# Editing a minibinder against a YdhG-like protein

The target was a YdhG-like domain-containing protein from Bacteroidota.

Target sequence: MQNVKFQSVAEFLAFLPPDELEVVEFLRQLIYDCIPDVSEKLAYNVPYFKRHKNICFIWPASVLWGKQKTYEGVRMGFTSGHLLTDETGYLNMDGRKFVGWRDFTSIEAIDVELLQAFIYEAVVIDEELTRKRK

Starting binder sequence: MPNERFWRFIQEFDAIVYERRGLSRRRRRRLIERVTRRTRRRASPAQQRIIRQLERVYLRILNRQ

Computed backbone of the complex, before any changes:
Amino acid sequence: MQNVKFQSVAEFLAFLPPDELEVVEFLRQLIYDCIPDVSEKLAYNVPYFKRHKNICFIWPASVLWGKQKTYEGVRMGFTSGHLLTDETGYLNMDGRKFVGWRDFTSIEAIDVELLQAFIYEAVVIDEELTRKRK
Amino acid sequence: MPNERFWRFIQEFDAIVYERRGLSRRRRRRLIERVTRRTRRRASPAQQRIIRQLERVYLRILNRQ
Repeated sequence: MQNVKFQSVAEFLAFLPPDELEVVEFLRQLIYDCIPDVSEKLAYNVPYFKRHKNICFIWPASVLWGKQKTYEGVRMGFTSGHLLTDETGYLNMDGRKFVGWRDFTSIEAIDVELLQAFIYEAVVIDEELTRKRK
Repeated sequence: MPNERFWRFIQEFDAIVYERRGLSRRRRRRLIERVTRRTRRRASPAQQRIIRQLERVYLRILNRQ
């Protein structure tokens, strides 16, 4: 279990080693660029990004929930990954029903345009699902 | 392409699909296709891929209505 519970996104960022911080800040900026009205809050000690519902999260390997993590770098996850169009299999689901994710050890490893496309599609799906409940 | 353009693109599609009344599905499809074509003309090849993906998503939403 992580010994420190962050009180804010700023505290979370201050905790990170430099290589993870670089990737996290890039991903955060990318999300804000795509979704100007997004809400960012901590859940499970990491940032989650919400409009009507949670859309995506950023999870650096150094921030633990429970026991040891089995990945390196920074995980970018989509809470409704099962609904995204992923023709190349860029996202992993590893038997998960809903969440799809990709791990990055550097900014250079990010397919920025594909990730932007996933972020925008997730926004559109969030809006569609909300409107179906009206 | 600045994020404002993609966001405006999404807002325009939302209006076509959800807000404008009295339009047939065929008319809504044509409007989506027209907006897509207009937006692609000044976009890089990579940005055009994102725009085409968004068009496909909205056309699927129309088919489910």

All structures and outcomes here were computed from models of the binding interface, not measured.

## The hydrophobic patch and its charged border

The first candidate combined p.Ile10Thr and p.Arg60Gln in the binder, and predicted affinity fell sharply. Ile10, in helix 1, had rested on target Tyr120 and Val124, while Arg60, in helix 3, had formed a salt bridge with target Glu121 and a hydrogen bond with Thr85. No reliable binding arrangement emerged. Added polarity at the first site or lost charge at the second could have been responsible.

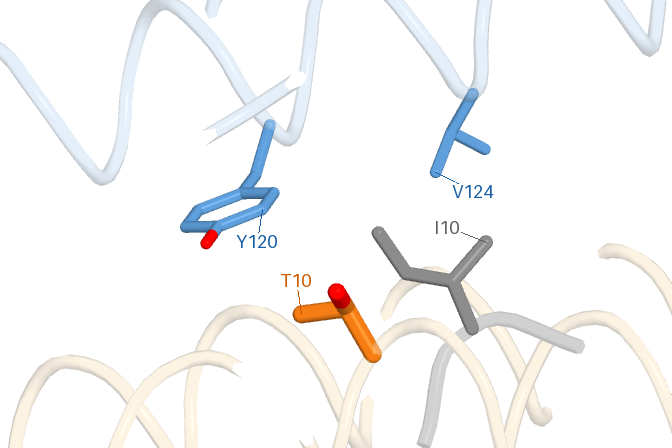
The p.Ile10Thr edit near target Tyr120 and Val124, with the old side chain gray, the new one orange and target residues blue. These views use one predicted model apiece and draw its polar contacts as dashes; the description keeps to bonds found in a majority of the models.

Pairing p.Trp7Asn with p.Arg60Tyr was strongly disfavored by the calculation and left the binder's placement uncertain. Trp7, in helix 1, had spanned target Ile35, Pro36, Arg51 and Val123, a surface too broad for asparagine. Tyrosine also lacked the charge for Arg60's salt bridge, so neither edit could be singled out.

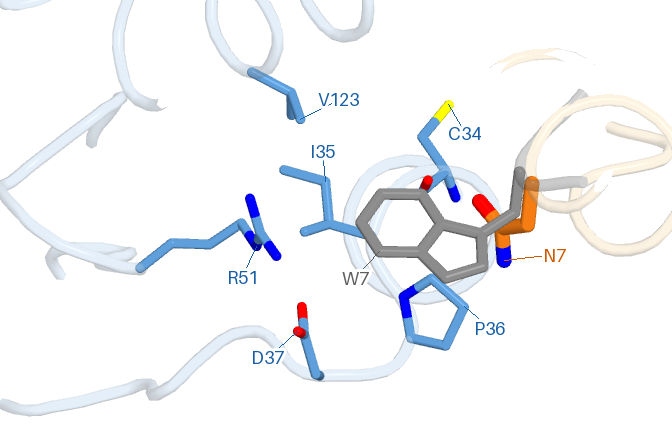
The p.Trp7Asn edit, overlaid on the earlier pose, with target Ile35, Pro36, Arg51 and Val123.

The single edit p.Tyr18Phe was predicted to be very harmful. Tyr18, in helix 1, had lain against target Arg131, and removing only its hydroxyl left no dependable model of the complex. That polar tip may have suited the charged surroundings.

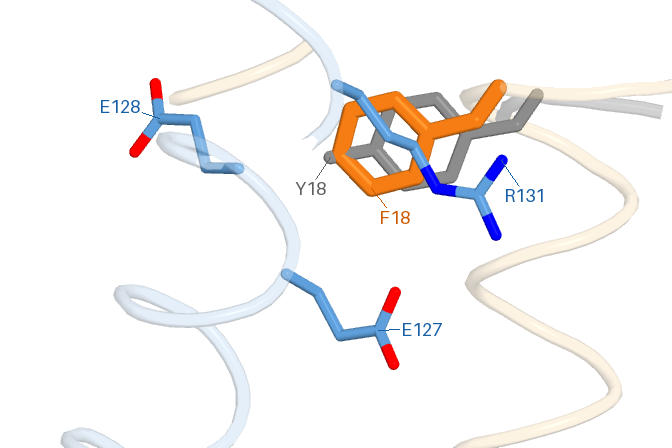
The p.Tyr18Phe edit beside target Glu127, Glu128 and Arg131.

With p.Asp14Met, the binder underperformed in silico. Asp14, in helix 1, had sat near the like charge of target Glu127. Methionine removed that pairing and touched target Val123, Val124 and Glu127, and binder Tyr18 and Arg49 gained contacts. However, binder Leu54 lost target Tyr120, and Val57 and Tyr58 lost target Val124. The longer side chain may have nudged helix 3 off this patch.

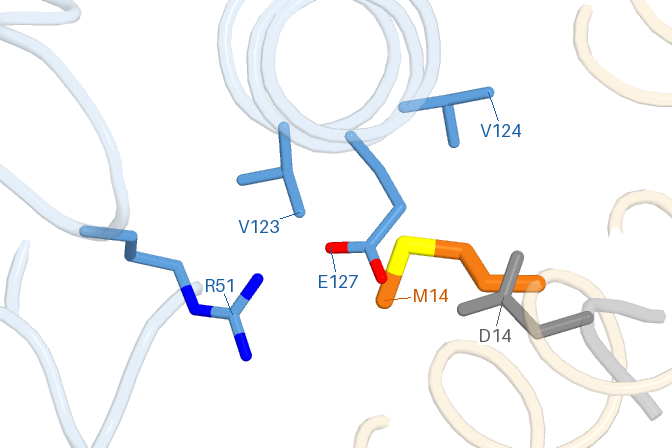
The p.Asp14Met edit among target Arg51, Val123, Val124 and Glu127.

## Aromatic side chains and their neighbors

Predicted affinity dropped steeply with p.Phe6Gln and p.Leu54Gly, and the complex could not be modelled reliably. Binder Phe6 and Leu54 had pressed on target Tyr120 from helices 1 and 3. Together the edits stripped nonpolar surface from around that ring, and glycine may also have weakened its helix.

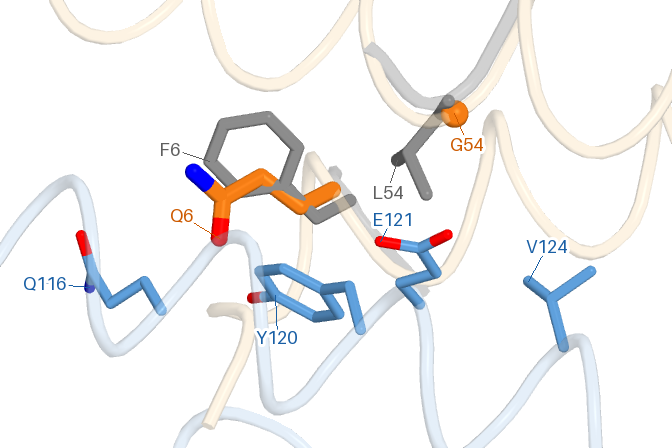
The p.Leu54Gly and p.Phe6Gln edits, overlaid on the earlier pose, near target Gln116, Tyr120, Glu121 and Val124.

The combination of p.Phe6Tyr and p.Tyr18Phe was predicted to be severely deleterious. It added a hydroxyl to the ring facing target Tyr120 and removed one near target Arg131, leaving no trustworthy arrangement. Since p.Tyr18Phe had done the same alone, little could be learned about position 6.

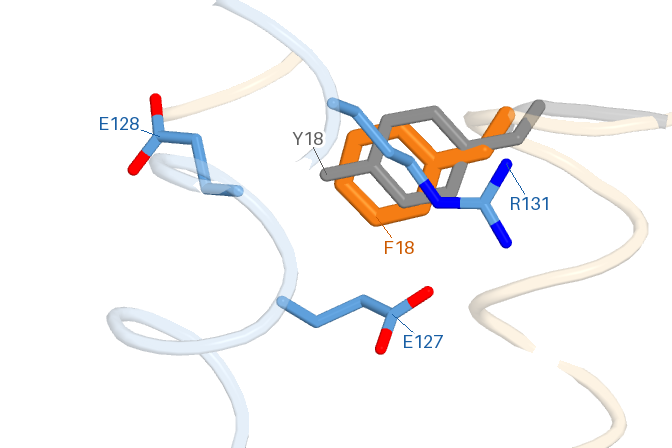
The p.Tyr18Phe edit with target Glu127, Glu128 and Arg131.

The calculation heavily disfavored p.Tyr58Phe. Tyr58, in helix 3, had leaned on target Val124, yet the candidate had no well-defined placement. Phenylalanine should suit a valine neighbor, so the contacts did not explain this result.

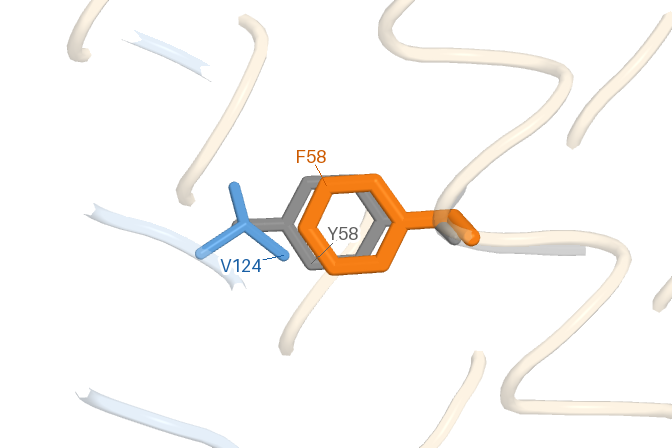
The p.Tyr58Phe edit beside target Val124.

The pair p.Phe6Leu and p.Ile10Val outperformed the starting binder in silico and became the working design. Leu6 kept the contact with target Tyr120, while Val10 only grazed Tyr120 and Val123, where isoleucine had rested on Tyr120 and Val124. Binder Asn3 gained a hydrogen bond between its backbone and that of target Asp33, Tyr18 reached target Glu127, and Arg49 formed a salt bridge with target Glu113. In exchange, binder Ile50 left target Tyr120, and Gln53 and Arg60 lost hydrogen bonds to target Thr85. Smaller nonpolar side chains may have seated helix 1 better, though neither edit was tested alone.

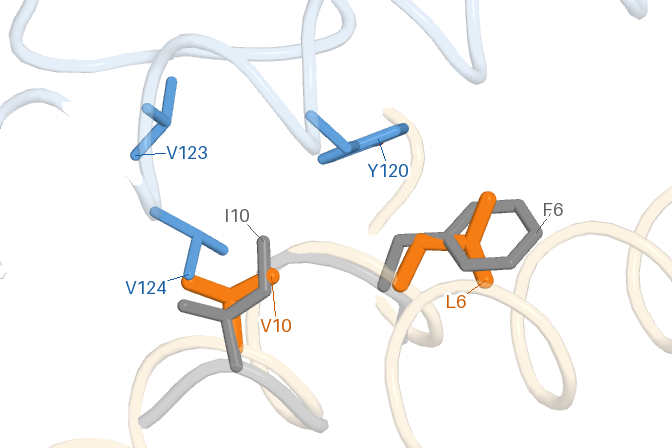
The p.Ile10Val and p.Phe6Leu edits near target Tyr120, Val123 and Val124.

In this background, p.Tyr18Phe made predicted affinity fall sharply. Phenylalanine kept tyrosine's contacts with target Glu127 and Arg131 and added Glu128, while binder Ile50 regained target Tyr120. The extra contacts did not compensate, perhaps because a wholly nonpolar ring was a poor partner for these charges.

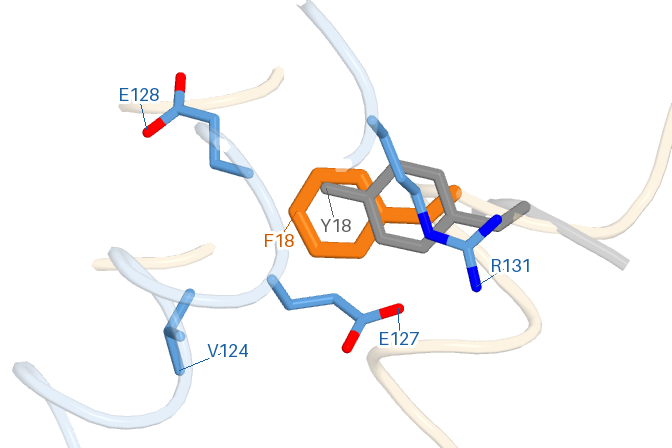
The p.Tyr18Phe edit among target Val124, Glu127, Glu128 and Arg131.

## The polar rim

The edit p.Asn3Asp, in the binder's amino-terminal loop, was predicted to be harmful. Asn3's backbone had bonded to that of target Asp33, whereas aspartate merely brushed target Tyr120. Binder Arg60 gained a salt bridge with target Glu121, but Tyr18 lost target Glu127. Repulsion from Asp33 may have shifted the loop.

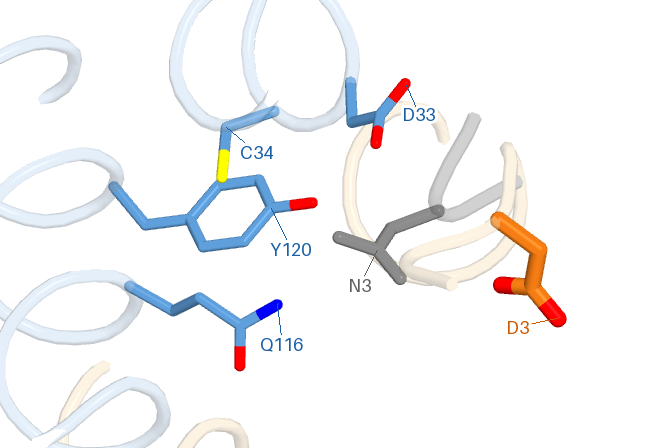
The p.Asn3Asp edit near target Asp33, Cys34, Gln116 and Tyr120.

A candidate carrying p.Tyr18Phe and p.Glu19Asp underperformed the working design in silico. Phe18 again added target Glu128 to its neighbors, and the shorter Asp19 preserved glutamate's salt bridge with target Arg131. Binder Val10 and Ile50 gained contact with target Tyr120 and Arg60 bonded to target Thr85, while Trp7 lost a contact with target Asp37. The setback was smaller than with p.Tyr18Phe alone, suggesting that aspartate offset part of it.

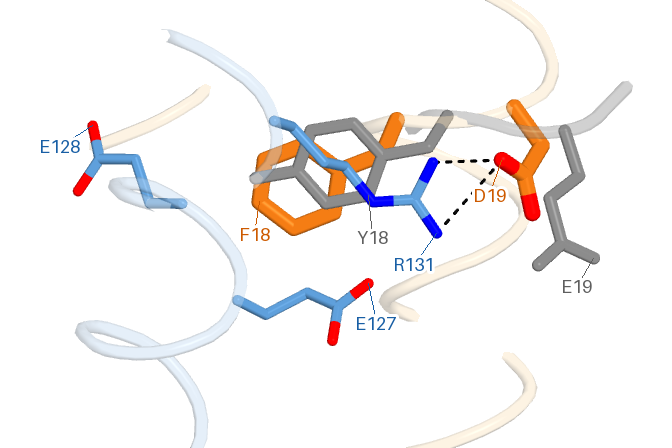
The p.Tyr18Phe and p.Glu19Asp edits with target Glu127, Glu128 and Arg131.

Introducing p.Gln53Glu in helix 3 was predicted to be highly deleterious. Gln53 had hydrogen-bonded to target Glu121, and the candidate found no convincing fit. Replacing a hydrogen-bond donor with a negative charge probably turned attraction into repulsion.

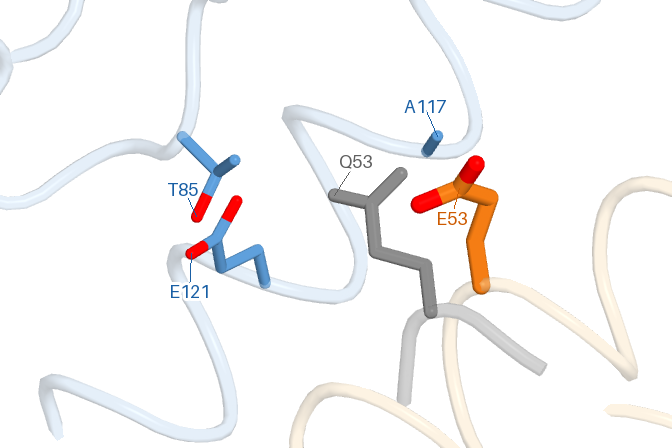
The p.Gln53Glu edit near target Thr85, Ala117 and Glu121.

Together, p.Tyr18Phe and p.Val57Ala were strongly disfavored by the calculation. Phe18 sat among the same target charges, and Ala57, in helix 3, kept valine's contact with target Glu121 but not Val124. Binder Val10 and Ile50 gained target Tyr120, and Arg60 paired with target Glu121. Because p.Tyr18Phe alone had already carried a large penalty, alanine's share was unclear.

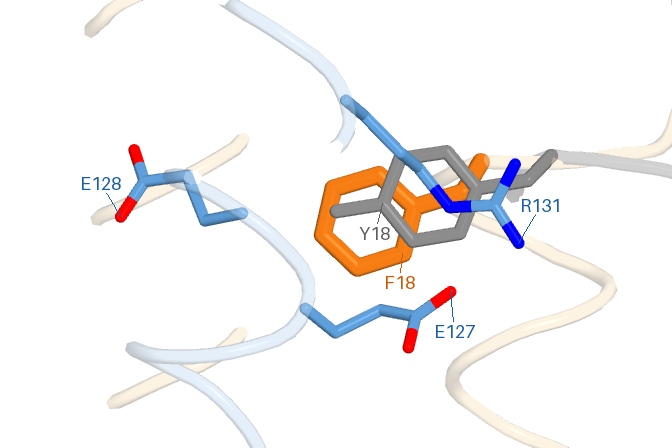
The p.Tyr18Phe edit alongside target Glu127, Glu128 and Arg131.

## The amino terminus and the helix ends

With p.Met1Leu, predicted affinity plunged and the binding arrangement became uncertain. Binder Met1 had made a backbone hydrogen bond to target Asp33. Leucine could in principle do likewise, so the contacts offered no explanation.

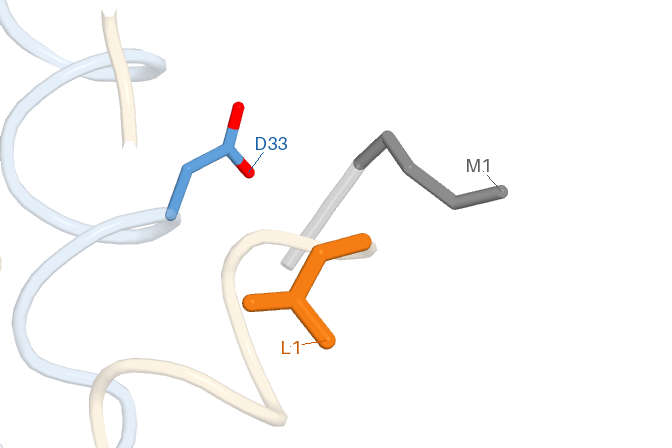
The p.Met1Leu edit, overlaid on the earlier pose, beside target Asp33.

The edits p.Pro2Leu and p.Ile61Asp underperformed badly in silico, yielding no dependable complex. Binder Pro2 had only skimmed target Asp33, while Ile61, late in helix 3, had rested against target Glu128. Aspartate there could have repelled the glutamate, although losing proline might also have loosened the amino-terminal loop.

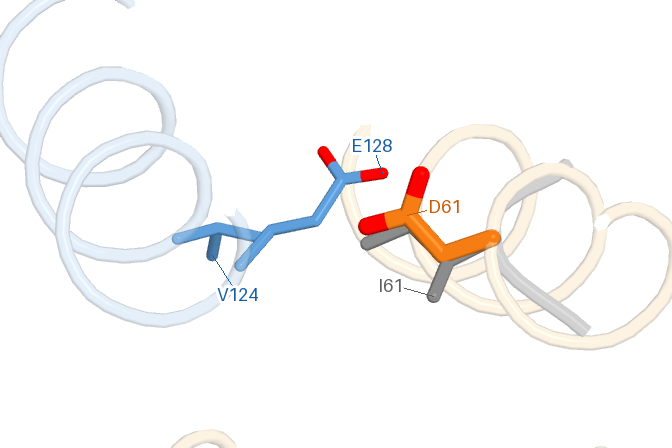
The p.Ile61Asp edit, overlaid on the earlier pose, near target Val124 and Glu128.

Combining p.Tyr18Asp with p.Glu19Asp was predicted to be very harmful, and the binder could not be placed with assurance. Tyr18 had covered target Glu127 and Arg131, and Glu19 had paired with Arg131. Asp19 had kept that bridge in an earlier candidate, so the likelier cause was exchanging the ring for an acid near target Glu127 and Glu128.

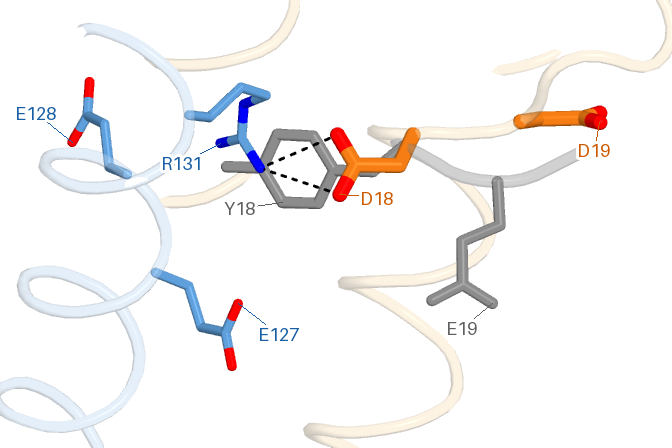
The p.Tyr18Asp and p.Glu19Asp edits with target Glu127, Glu128 and Arg131.

## Helices 2 and 3

Predicted affinity rose with p.Val35Ala and p.Tyr58Phe, and both were carried into the working design. Binder position 35, in helix 2, had no stable target contact before or after, and Phe58 met target Val124 as tyrosine had. Binder Phe13 gained target Val124 and Arg60 bonded to target Thr85, while Tyr18, Gln53 and Val57 lost their hold on target Glu127, Glu121 and Val124, respectively. Since p.Tyr58Phe alone had been strongly disfavored in the starting binder, its effect may have depended on Ala35 or on the edits at positions 6 and 10.

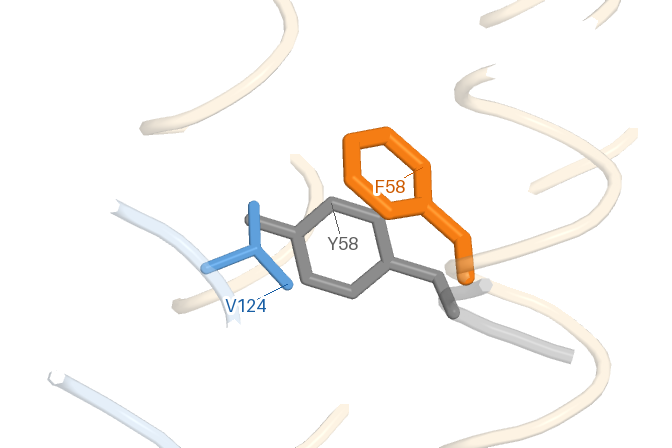
The p.Tyr58Phe edit next to target Val124.

The edit p.Gln53Tyr was predicted to be beneficial and joined the working design. Glutamine had by then only brushed target Thr85, Ala117 and Glu121. Tyrosine settled against all three, reached target Phe118 and hydrogen-bonded to Glu121. Binder Tyr18 regained target Glu127, Ile50 regained target Tyr120, and Arg49 formed a salt bridge with target Asp111. The ring apparently filled space that glutamine had left open while offering a donor to the acid.

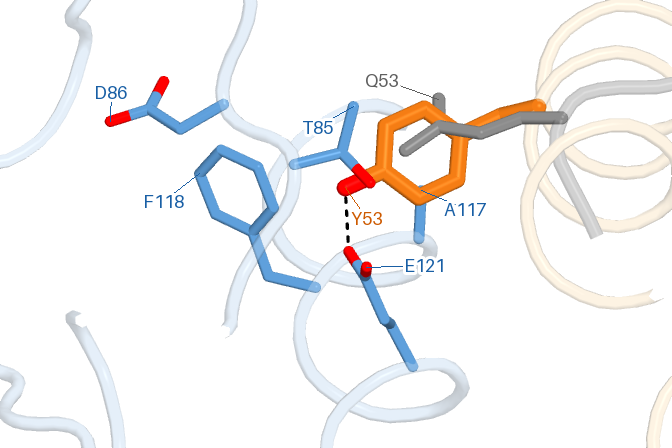
The p.Gln53Tyr edit among target Thr85, Asp86, Ala117, Phe118 and Glu121.

## What the predictions favored

The best design overall carried p.Phe6Leu, p.Ile10Val, p.Val35Ala, p.Gln53Tyr and p.Tyr58Phe. It far outperformed the starting binder in silico, and its interface was modelled with confidence.

Final binder sequence: MPNERLWRFVQEFDAIVYERRGLSRRRRRRLIERATRRTRRRASPAQQRIIRYLERVFLRILNRQ

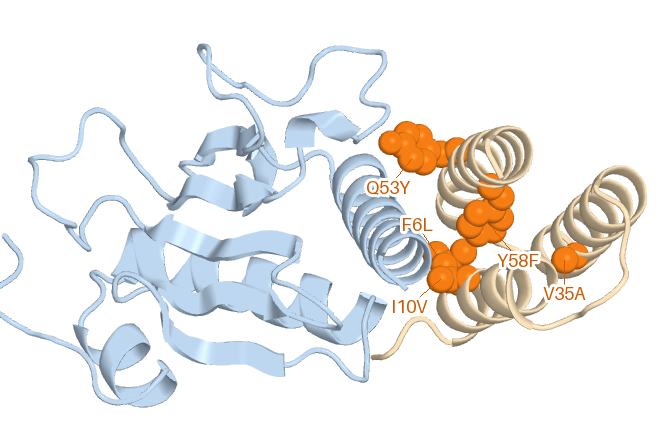
The final complex, with the target pale blue, the binder pale orange and side chains that differ from the start as orange spheres.

The predictions favored nonpolar coverage of the target's central patch. Binder Leu6, Val10, Ile50 and Leu54 surrounded target Tyr120, while Phe13, Phe58 and Ile61 covered target Val124. Binder Trp7 supplied a broad ring across target Ile35, Pro36, Arg51 and Val123. Modest aliphatic side chains suited positions 6 and 10 as a pair, whereas phenylalanine at 58 was favored only alongside other edits.

At the edges, the calculation preferred tyrosine at binder position 18, beside target Glu127 and Arg131, and at 53, between target Phe118 and Glu121. Binder Arg49, Arg56 and Arg64 met target acids, Arg60 bonded to target Thr85, and Glu19 paired with target Arg131. Binder Met1 and Asn3 held target Asp33 through backbone hydrogen bonds.

The predictions argued against acids at binder positions 3 and 53, phenylalanine at 18, methionine at 14 and leucine at 1. Less certainly, because the edits came in pairs, they also disfavored acids at 18 and 61, replacing Arg60, and polar residues or glycine in the nonpolar core.